A single lysine on a target helix draws contacts from four residues of the starting binder: an isoleucine, a tyrosine, an asparagine and a leucine. The target is an AlpA family phage regulatory protein from Methylococcaceae, and the binder is a nanobody. The structures and predicted binding effects below were all computed; none were measured. Residue numbers simply count along each chain as shown.

Target: MKQFFPSTIQFRKLPDVKESTGDSRTTHYRKIQDGLMTRPVSRGGGRVAWPGYEIDAINRARVSGFRDEAIKDLVTKLHELRSLETWA

Starting nanobody: QVQLVESGGGLVQAGGSLRLSCVVSGSISSIYIMGWYRQAPGKQRELVAAILFDGVTKYVDSVKGRFTISKDNAKKTVYLQMNSLKPEDTADYFCNLLTLSGGAITVWGQGTQVTVSS

A model of the two together, with the target as the first chain:
């Protein structure tokens, strides 16, 4: 029997991500290069977005005081999870 | 020190069900990801299902609708309910935990065998 309340991926565009993180566009993309943020997902036509749960996980780790080394490992795991499908 | 203990594997006929358990001992942070991986003979280990600390679940396509990952925070236990089992689900099943503690810590269990007979 399927769960009655399956997980749903909500995508956040850059303005919403910036509001969530407090980072500038430049900082956000620098973090991606440094492995401190997940890479965007293409939405076609040159548009990109980020799964909300990834942003939330990274934010909660930073609020909890974890340093960049832990954040990089979390980001690596979050990318690995993208090979799986989320049930909506 | 964090340890994982899997249980619930065994021999089952095709179409049957099994429930795997993974009990976490030791202290873990509120930021974690737990997953079930499986490895069949001669194949690479594959991630089958994962659950994040906030309850988000993910599944490989071949098990969607048949397997359910869940957690019980009070018991520090993650479950994999496996229904409608097929012979191709035969594998060693491993629990994996990523938890943040200073840096990131990755822990593996020793595995539990699932054998699905025709």
């Amino acid at each position: 029997m399927k769960q009655f309340f399956p997980s749903t991926i909500q995508f956040r565009k850059l303005p919403d991500v910036k509001e969530s993180t407090g980072d500038s566009r430049t900082t956000h993309y620098r973090k991606i290069q440094d492995g401190l943020m997940t890479r965007p997902v293409s939405r076609g036509g040159g548009r990109v977005a980020w799964p909300g749960y990834e942003i939330d996980a990274i934010n909660r780790a930073r609020v909890s005081g974890f340093r960049d080394e832990a954040i990089k490992d979390l980001v690596t795991k979050l990318h690995e999870l993208r090979s799986l499908e989320t049930w909506a | 020190q964090v340890q994982l203990v899997e249980s619930g594997g065994g021999l089952v006929q095709a179409g049957g069900s099994l429930r795997l358990s993974c009990v976490v001992s030791g202290s873990i942070s509120s930021i974690y990801i737990m997953g079930w991986y499986r490895q069949a003979p001669g194949k690479q280990r594959e991630l089958v299902a994962a659950i994040l600390f906030d309850g988000v679940t993910k599944y490989v396509d071949s098990v969607k609708g048949r397997f359910t990952i869940s957690k019980d925070n009070a018991k520090k236990t993650v479950y994999l309910q496996m229904n409608s089992l097929k012979p191709e689900d035969t594998a060693d099943y491993f629990c994996n935990l990523l938890t943040l503690s200073g840096g990131a810590i990755t822990v593996w269990g020793q595995g539990t065998q699932v054998t699905v007979s025709s």

The lysine is target K77, met by binder I33, Y37, N96 and L98. To one side, binder L52, F53, V56 and K58 reach Y53, A57, R60 and L81 of the target. Beyond them, binder Y59 and K64 approach E85 and W87 near the target's C-terminal end. On the other side, L100 in CDR3 rests on target F66. The starting design was the first running best, and each variant was judged against the running best of its moment.

## Y59D with S101G

This variant changed Y59 in CDR2 to aspartate and S101 in CDR3 to glycine, and it was predicted to bind worse. Y59 had paired with target E85, backbone to backbone, and lain against W87; S101 made only slight contact with F66. The variant's placement was too uncertain to show new contacts. An acid near E85 probably met like charge, though the pair leaves the blame unassigned. The starting design remained the running best.

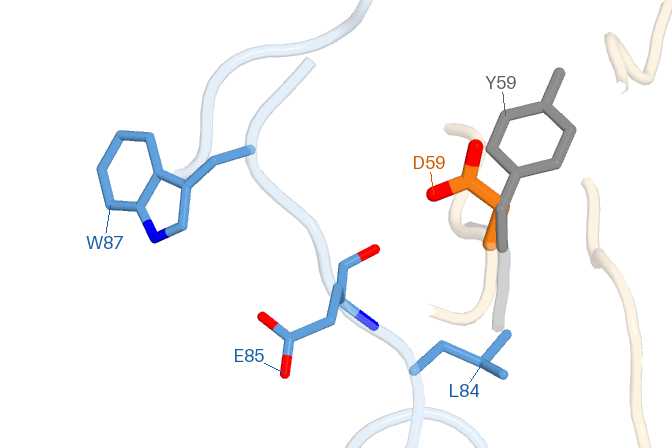
Close-up of Y59D, with the old side chain in gray, the new one in orange and target residues L84, E85 and W87 in blue. These views use one predicted model apiece and draw its polar contacts as dashes; the description keeps to bonds found in a majority of the models.

## K58L

Replacing K58 in CDR2 with leucine came out behind in the prediction. The lysine side chain had hydrogen-bonded to target Y53, T86 and the backbone of L84, while also lying against L81 and L84. Leucine keeps a greasy surface but cannot form those hydrogen bonds, which may explain the loss. No reliable placement emerged to show what L58 did instead, and the running best was unchanged.

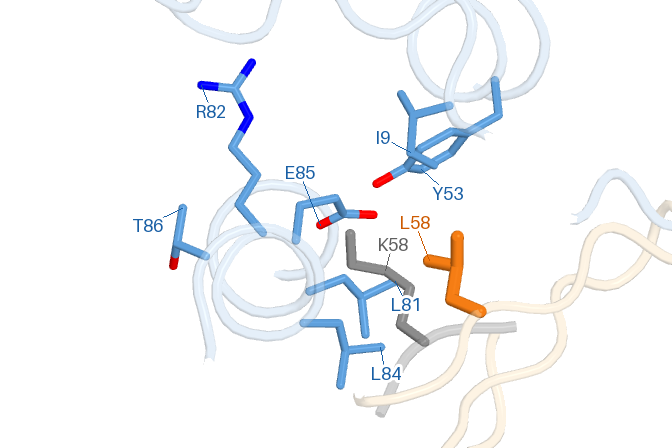
Close-up of K58L beside target residues I9, Y53, L81, R82, L84, E85 and T86.

## A104M

A104 in CDR3 became methionine, and the variant was expected to be a weaker binder. The small alanine had sat against target D73. Methionine is much larger, so crowding is a plausible reason, but the modelled position was not trustworthy enough to confirm it. The starting design stayed in place.

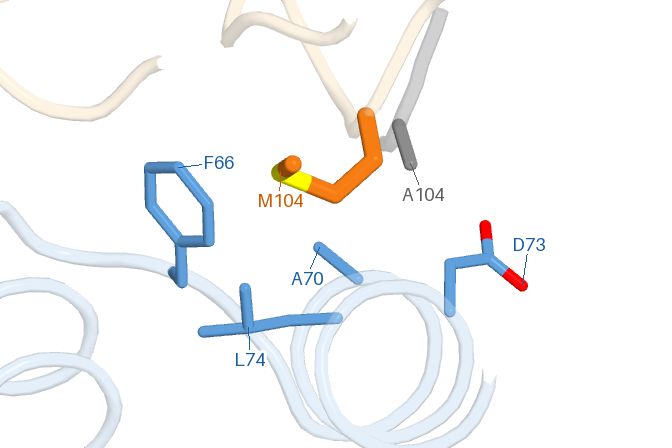
Close-up of A104M beside target residues F66, A70, D73 and L74.

## I31L with L52R

Here I31 in CDR1 became leucine and L52 in CDR2 became arginine; together they were predicted to be damaging. I31 had covered target R60 and A61, and L52 had nestled against Y53 and L81. Arginine brings a positive charge to a largely nonpolar contact, a likely cost, whereas I31L is a mild change in shape. The two effects were not separated, and no new contacts could be read. The running best did not move.

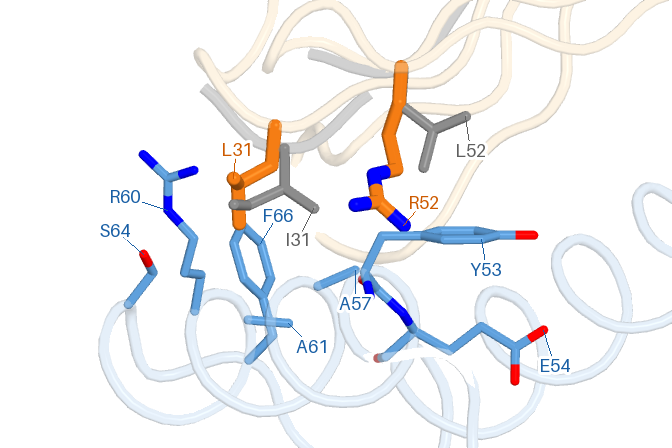
Close-up of I31L and L52R, laid onto the earlier design's pose, beside target residues Y53, E54, A57, R60, A61, S64 and F66.

## I31L with V56Y

I31L returned, this time with V56 in CDR2 changed to tyrosine, and the variant was predicted to weaken binding. V56 had made a compact nonpolar contact with target Y53. Tyrosine is far bulkier and may not have fitted there, but I31L could also have contributed. The new arrangement was too uncertain to decide between them, so the starting design was kept.

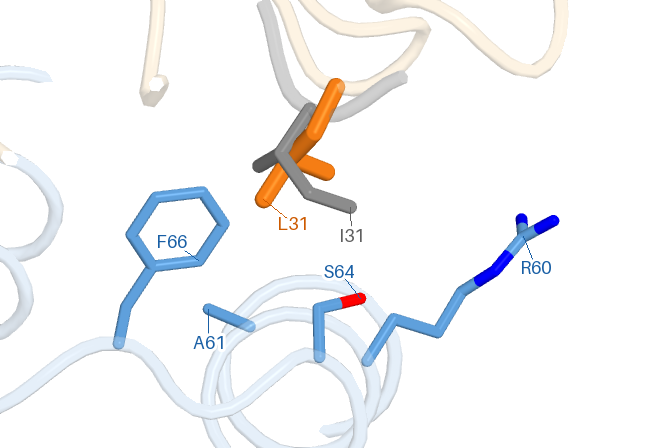
Close-up of I31L, laid onto the earlier design's pose, beside target residues R60, A61, S64 and F66.

## L52Y with S101G

With L52 changed to tyrosine and S101 to glycine, the variant came out behind in the prediction. L52 had filled a nonpolar contact with target Y53 and L81, while S101 only grazed F66. Tyrosine is larger and carries a polar hydroxyl, either of which may suit this spot poorly. The model gave no dependable view of the new contacts, and the pair cannot be untangled. The running best stood.

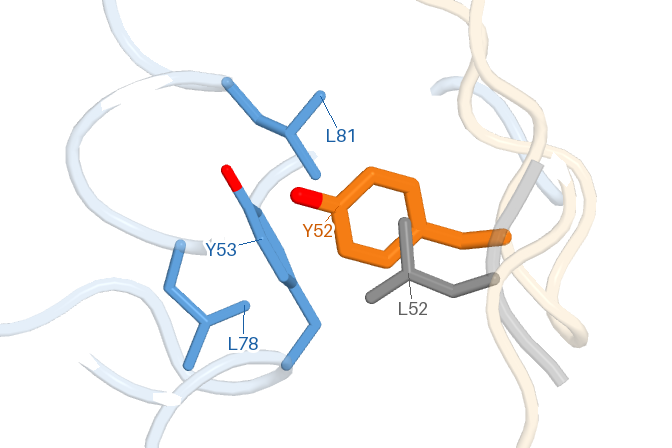
Close-up of L52Y beside target residues Y53, L78 and L81.

## Y59K

Changing Y59 to lysine alone was predicted to be tolerated, with binding about the same. The tyrosine's backbone pairing with E85 and its contact with W87 disappeared, leaving K59 with only a light touch on L84. Those lost contacts therefore seem to have mattered little overall, perhaps because a positive charge is acceptable near acidic E85. With no predicted gain, the change was not carried forward.

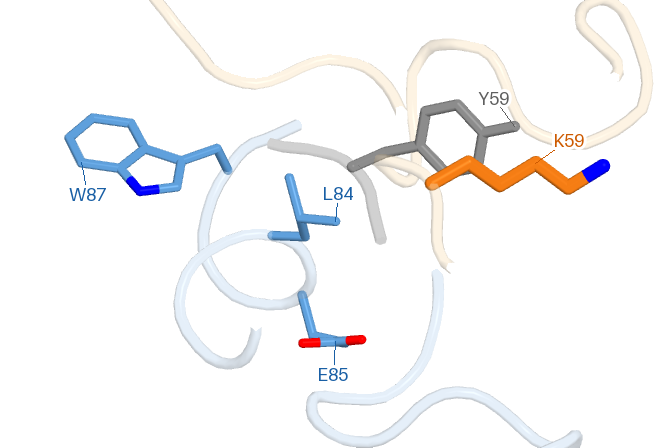
Close-up of Y59K beside target residues L84, E85 and W87.

## F53S

F53 in CDR2 became serine, a change predicted to be damaging. The phenylalanine had spread over target A57 and R60. Serine is small and polar, so it probably gave up most of that nonpolar cover, although its own contacts could not be placed with confidence. The starting design was retained.

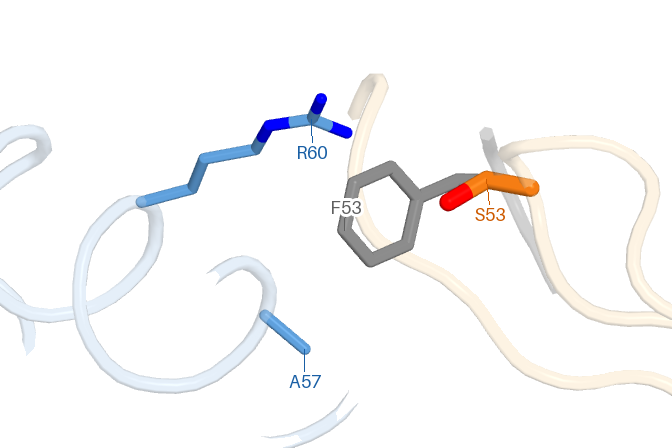
Close-up of F53S beside target residues A57 and R60.

## K58M with L98H

K58 was changed to methionine and L98 in CDR3 to histidine, and the variant was expected to be a weaker binder. K58 had supplied hydrogen bonds to Y53, T86 and the L84 backbone; L98 had lain along target K77. Methionine cannot replace the lysine's hydrogen bonds, and histidine is more polar than leucine. Either loss could be responsible, and the uncertain placement offered no further help. The running best was unaltered.

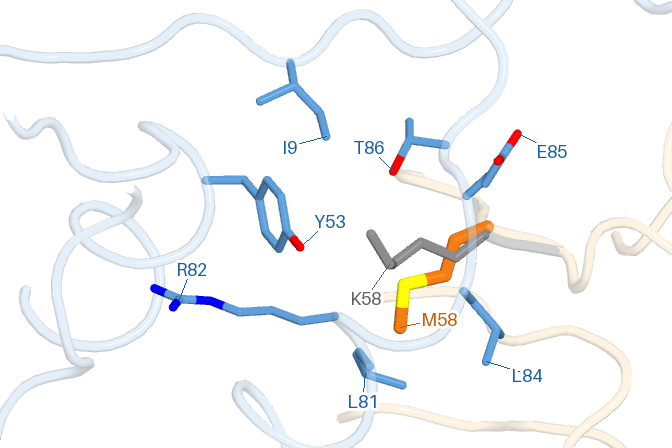
Close-up of K58M, laid onto the earlier design's pose, beside target residues I9, Y53, L81, R82, L84, E85 and T86.

## L52A

L52 was cut back to alanine, with nothing else changed, and binding was predicted to be far worse. This isolated the position: the leucine's contact with target Y53 and L81 appears to be worth a great deal. Alanine is nonpolar too, so the likely problem was lost size. No confident picture of A52 was available, and the starting design remained the reference.

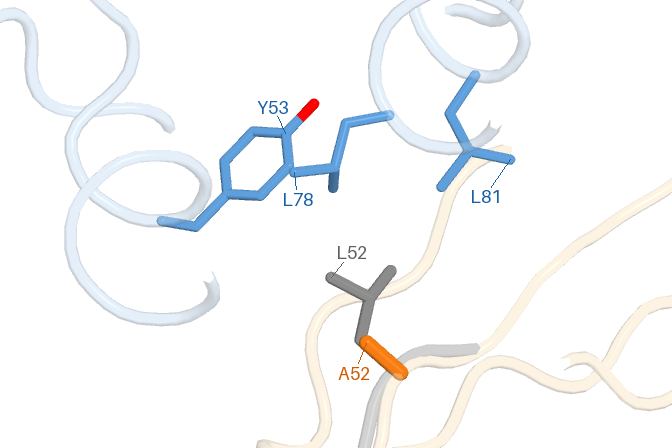
Close-up of L52A, laid onto the earlier design's pose, beside target residues Y53, L78 and L81.

## K58D

Aspartate in place of K58 was predicted to bind worse. The change removed the lysine's hydrogen bonds to target Y53, T86 and the L84 backbone, and reversed the charge in a neighbourhood that includes acidic E85. Like-charge repulsion is a reasonable inference, but no reliable contacts were seen for D58. The running best was still the starting design.

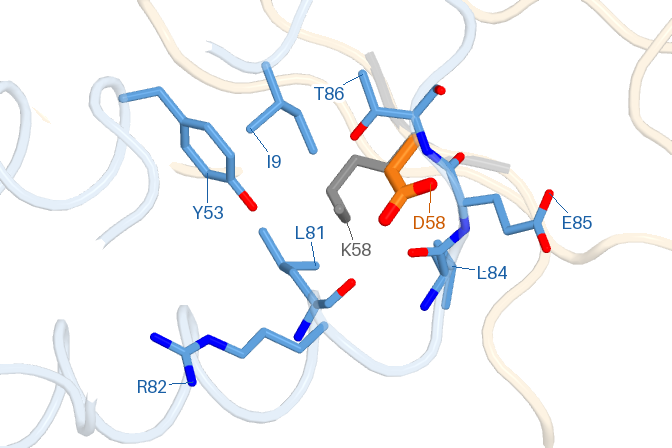
Close-up of K58D, laid onto the earlier design's pose, beside target residues I9, Y53, L81, R82, L84, E85 and T86.

## G103D

G103 in CDR3 became aspartate, and the variant came out behind in the prediction. The glycine had only brushed target A70. Aspartate adds both bulk and charge next to that small nonpolar residue, which may explain the result, though its position was not settled. The running best was left as it was.

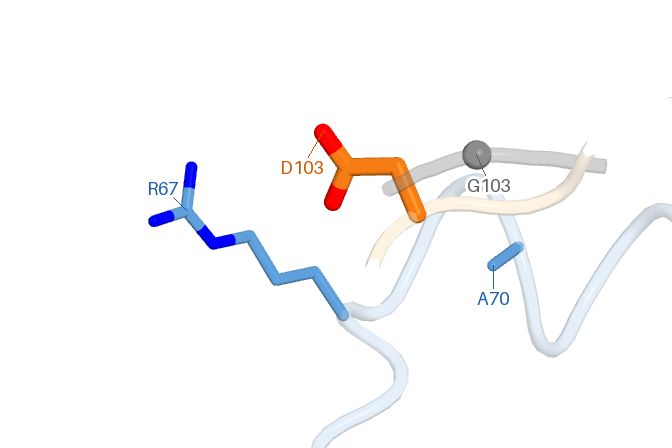
Close-up of G103D beside target residues R67 and A70.

## K58L with G102E

K58L was tried again, now with G102 in CDR3 changed to glutamate, and the pair was predicted to strengthen binding. L58 sat against target Y53, L81, L84 and T86, and binder L47 gained contact with L81. G102 had lightly touched F66, R67 and A70, but E102 held no steady contact. Since K58L alone had fared worse, G102E evidently made the difference alongside it, yet the contacts do not show how. Both changes entered the new running best.

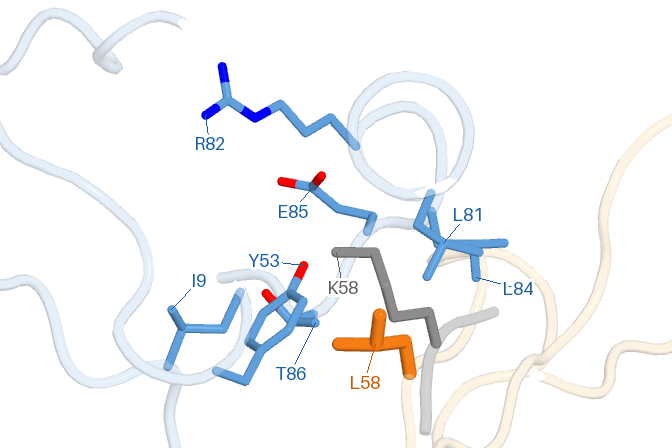
Close-up of K58L beside target residues I9, Y53, L81, R82, L84, E85 and T86.

## T106D

Added to that design, the change of T106 in CDR3 to aspartate came out ahead in the prediction. Neither T106 nor D106 held a steady target contact. Elsewhere, S29 gained contact with F66, while L47 lost E80, L58 lost T86, and Y59 lost its backbone pairing with E85. This balance does not explain the improvement. The running best now carried K58L, G102E and T106D.

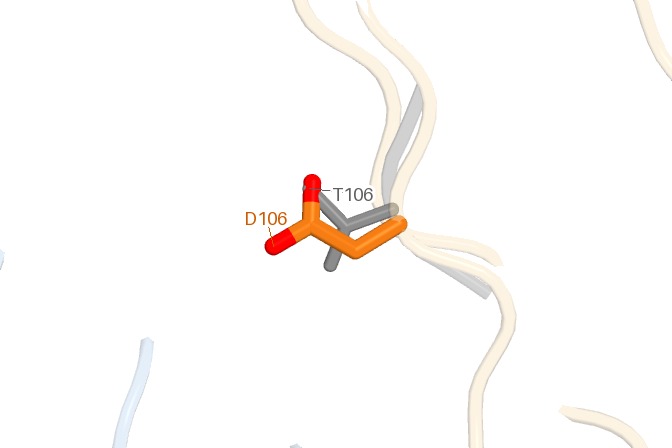
Close-up of T106D, with no target residue close enough to be drawn.

## L98F

Next, L98 became phenylalanine, a change predicted to be advantageous. The leucine had rested on target K77 alone; F98 reached D73, L74 and K77. D106 also gained a salt bridge with K77, while I33 lost its contact with that lysine. The larger aromatic ring probably covered more of the helix. L98F joined the three earlier changes in the running best.

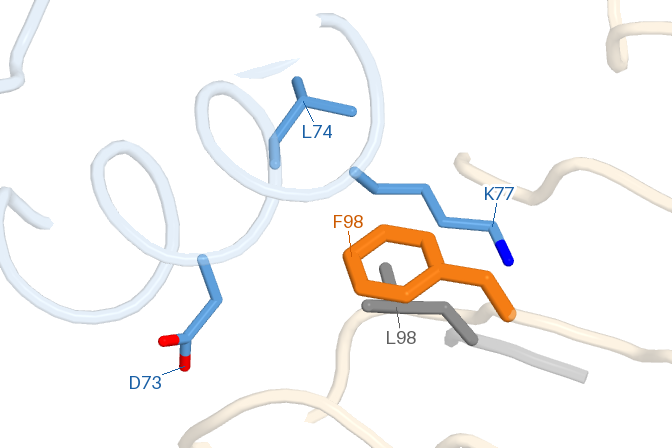
Close-up of L98F beside target residues D73, L74 and K77.

## L100M

In this variant L100 in CDR3 became methionine, and it was predicted to bind worse. In the running best, L100 lay against target F66, A70 and L74. M100 kept all three and added A61 and I71, so the contacts offer no explanation for the decline. The change was not kept.

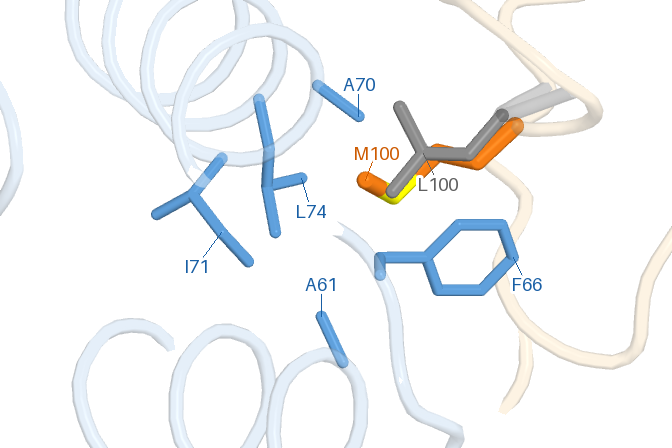
Close-up of L100M beside target residues A61, F66, A70, I71 and L74.

## The best design

The overall best was the L98F variant, carrying K58L, L98F, G102E and T106D. It was expected to be a far stronger binder than the starting design, with a confidently modelled interface.

Best design: QVQLVESGGGLVQAGGSLRLSCVVSGSISSIYIMGWYRQAPGKQRELVAAILFDGVTLYVDSVKGRFTISKDNAKKTVYLQMNSLKPEDTADYFCNLFTLSEGAIDVWGQGTQVTVSS

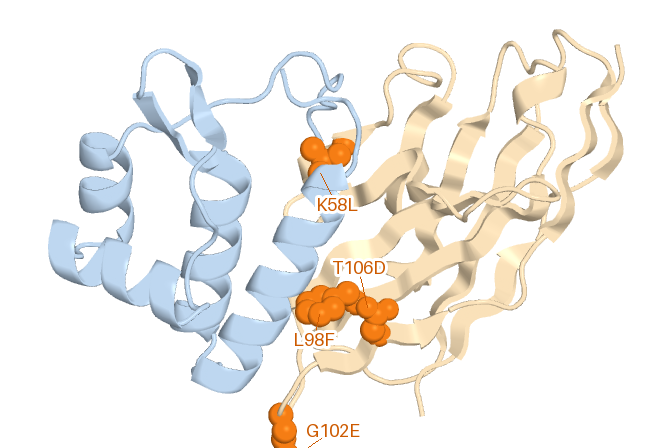
The whole final complex, with the target in pale blue, the binder in pale orange and the side chains that differ from the start as orange spheres.

## What this target wants from a binder

The predictions favored a nonpolar CDR2 surface against target Y53, A57, R60 and L81. Position 52 needed leucine's size: alanine alone was far worse, and arginine and tyrosine failed in pairs. Position 53 favored a broad aromatic over small, polar serine. V56 and I31 were best left alone, although their replacements were tested only in combination.

Position 58 depended on context. Lysine was favored over leucine or aspartate in the starting design, but leucine succeeded alongside G102E. Near E85, an acid at 58 or 59 is best avoided, with the doubt that Y59D was paired; lysine at 59 was tolerated.

Around K77, the predictions favored a large aromatic at 98 and an acid at 106, while Y37 and N96 supplied hydrogen bonds. Leucine suited position 100 beside F66, A70 and L74. Small residues were preferred at 103 and 104, where aspartate and methionine, respectively, did worse. The benefits of G102E and T106D were not explained by their contacts when introduced, so they are better treated as observations than as rules.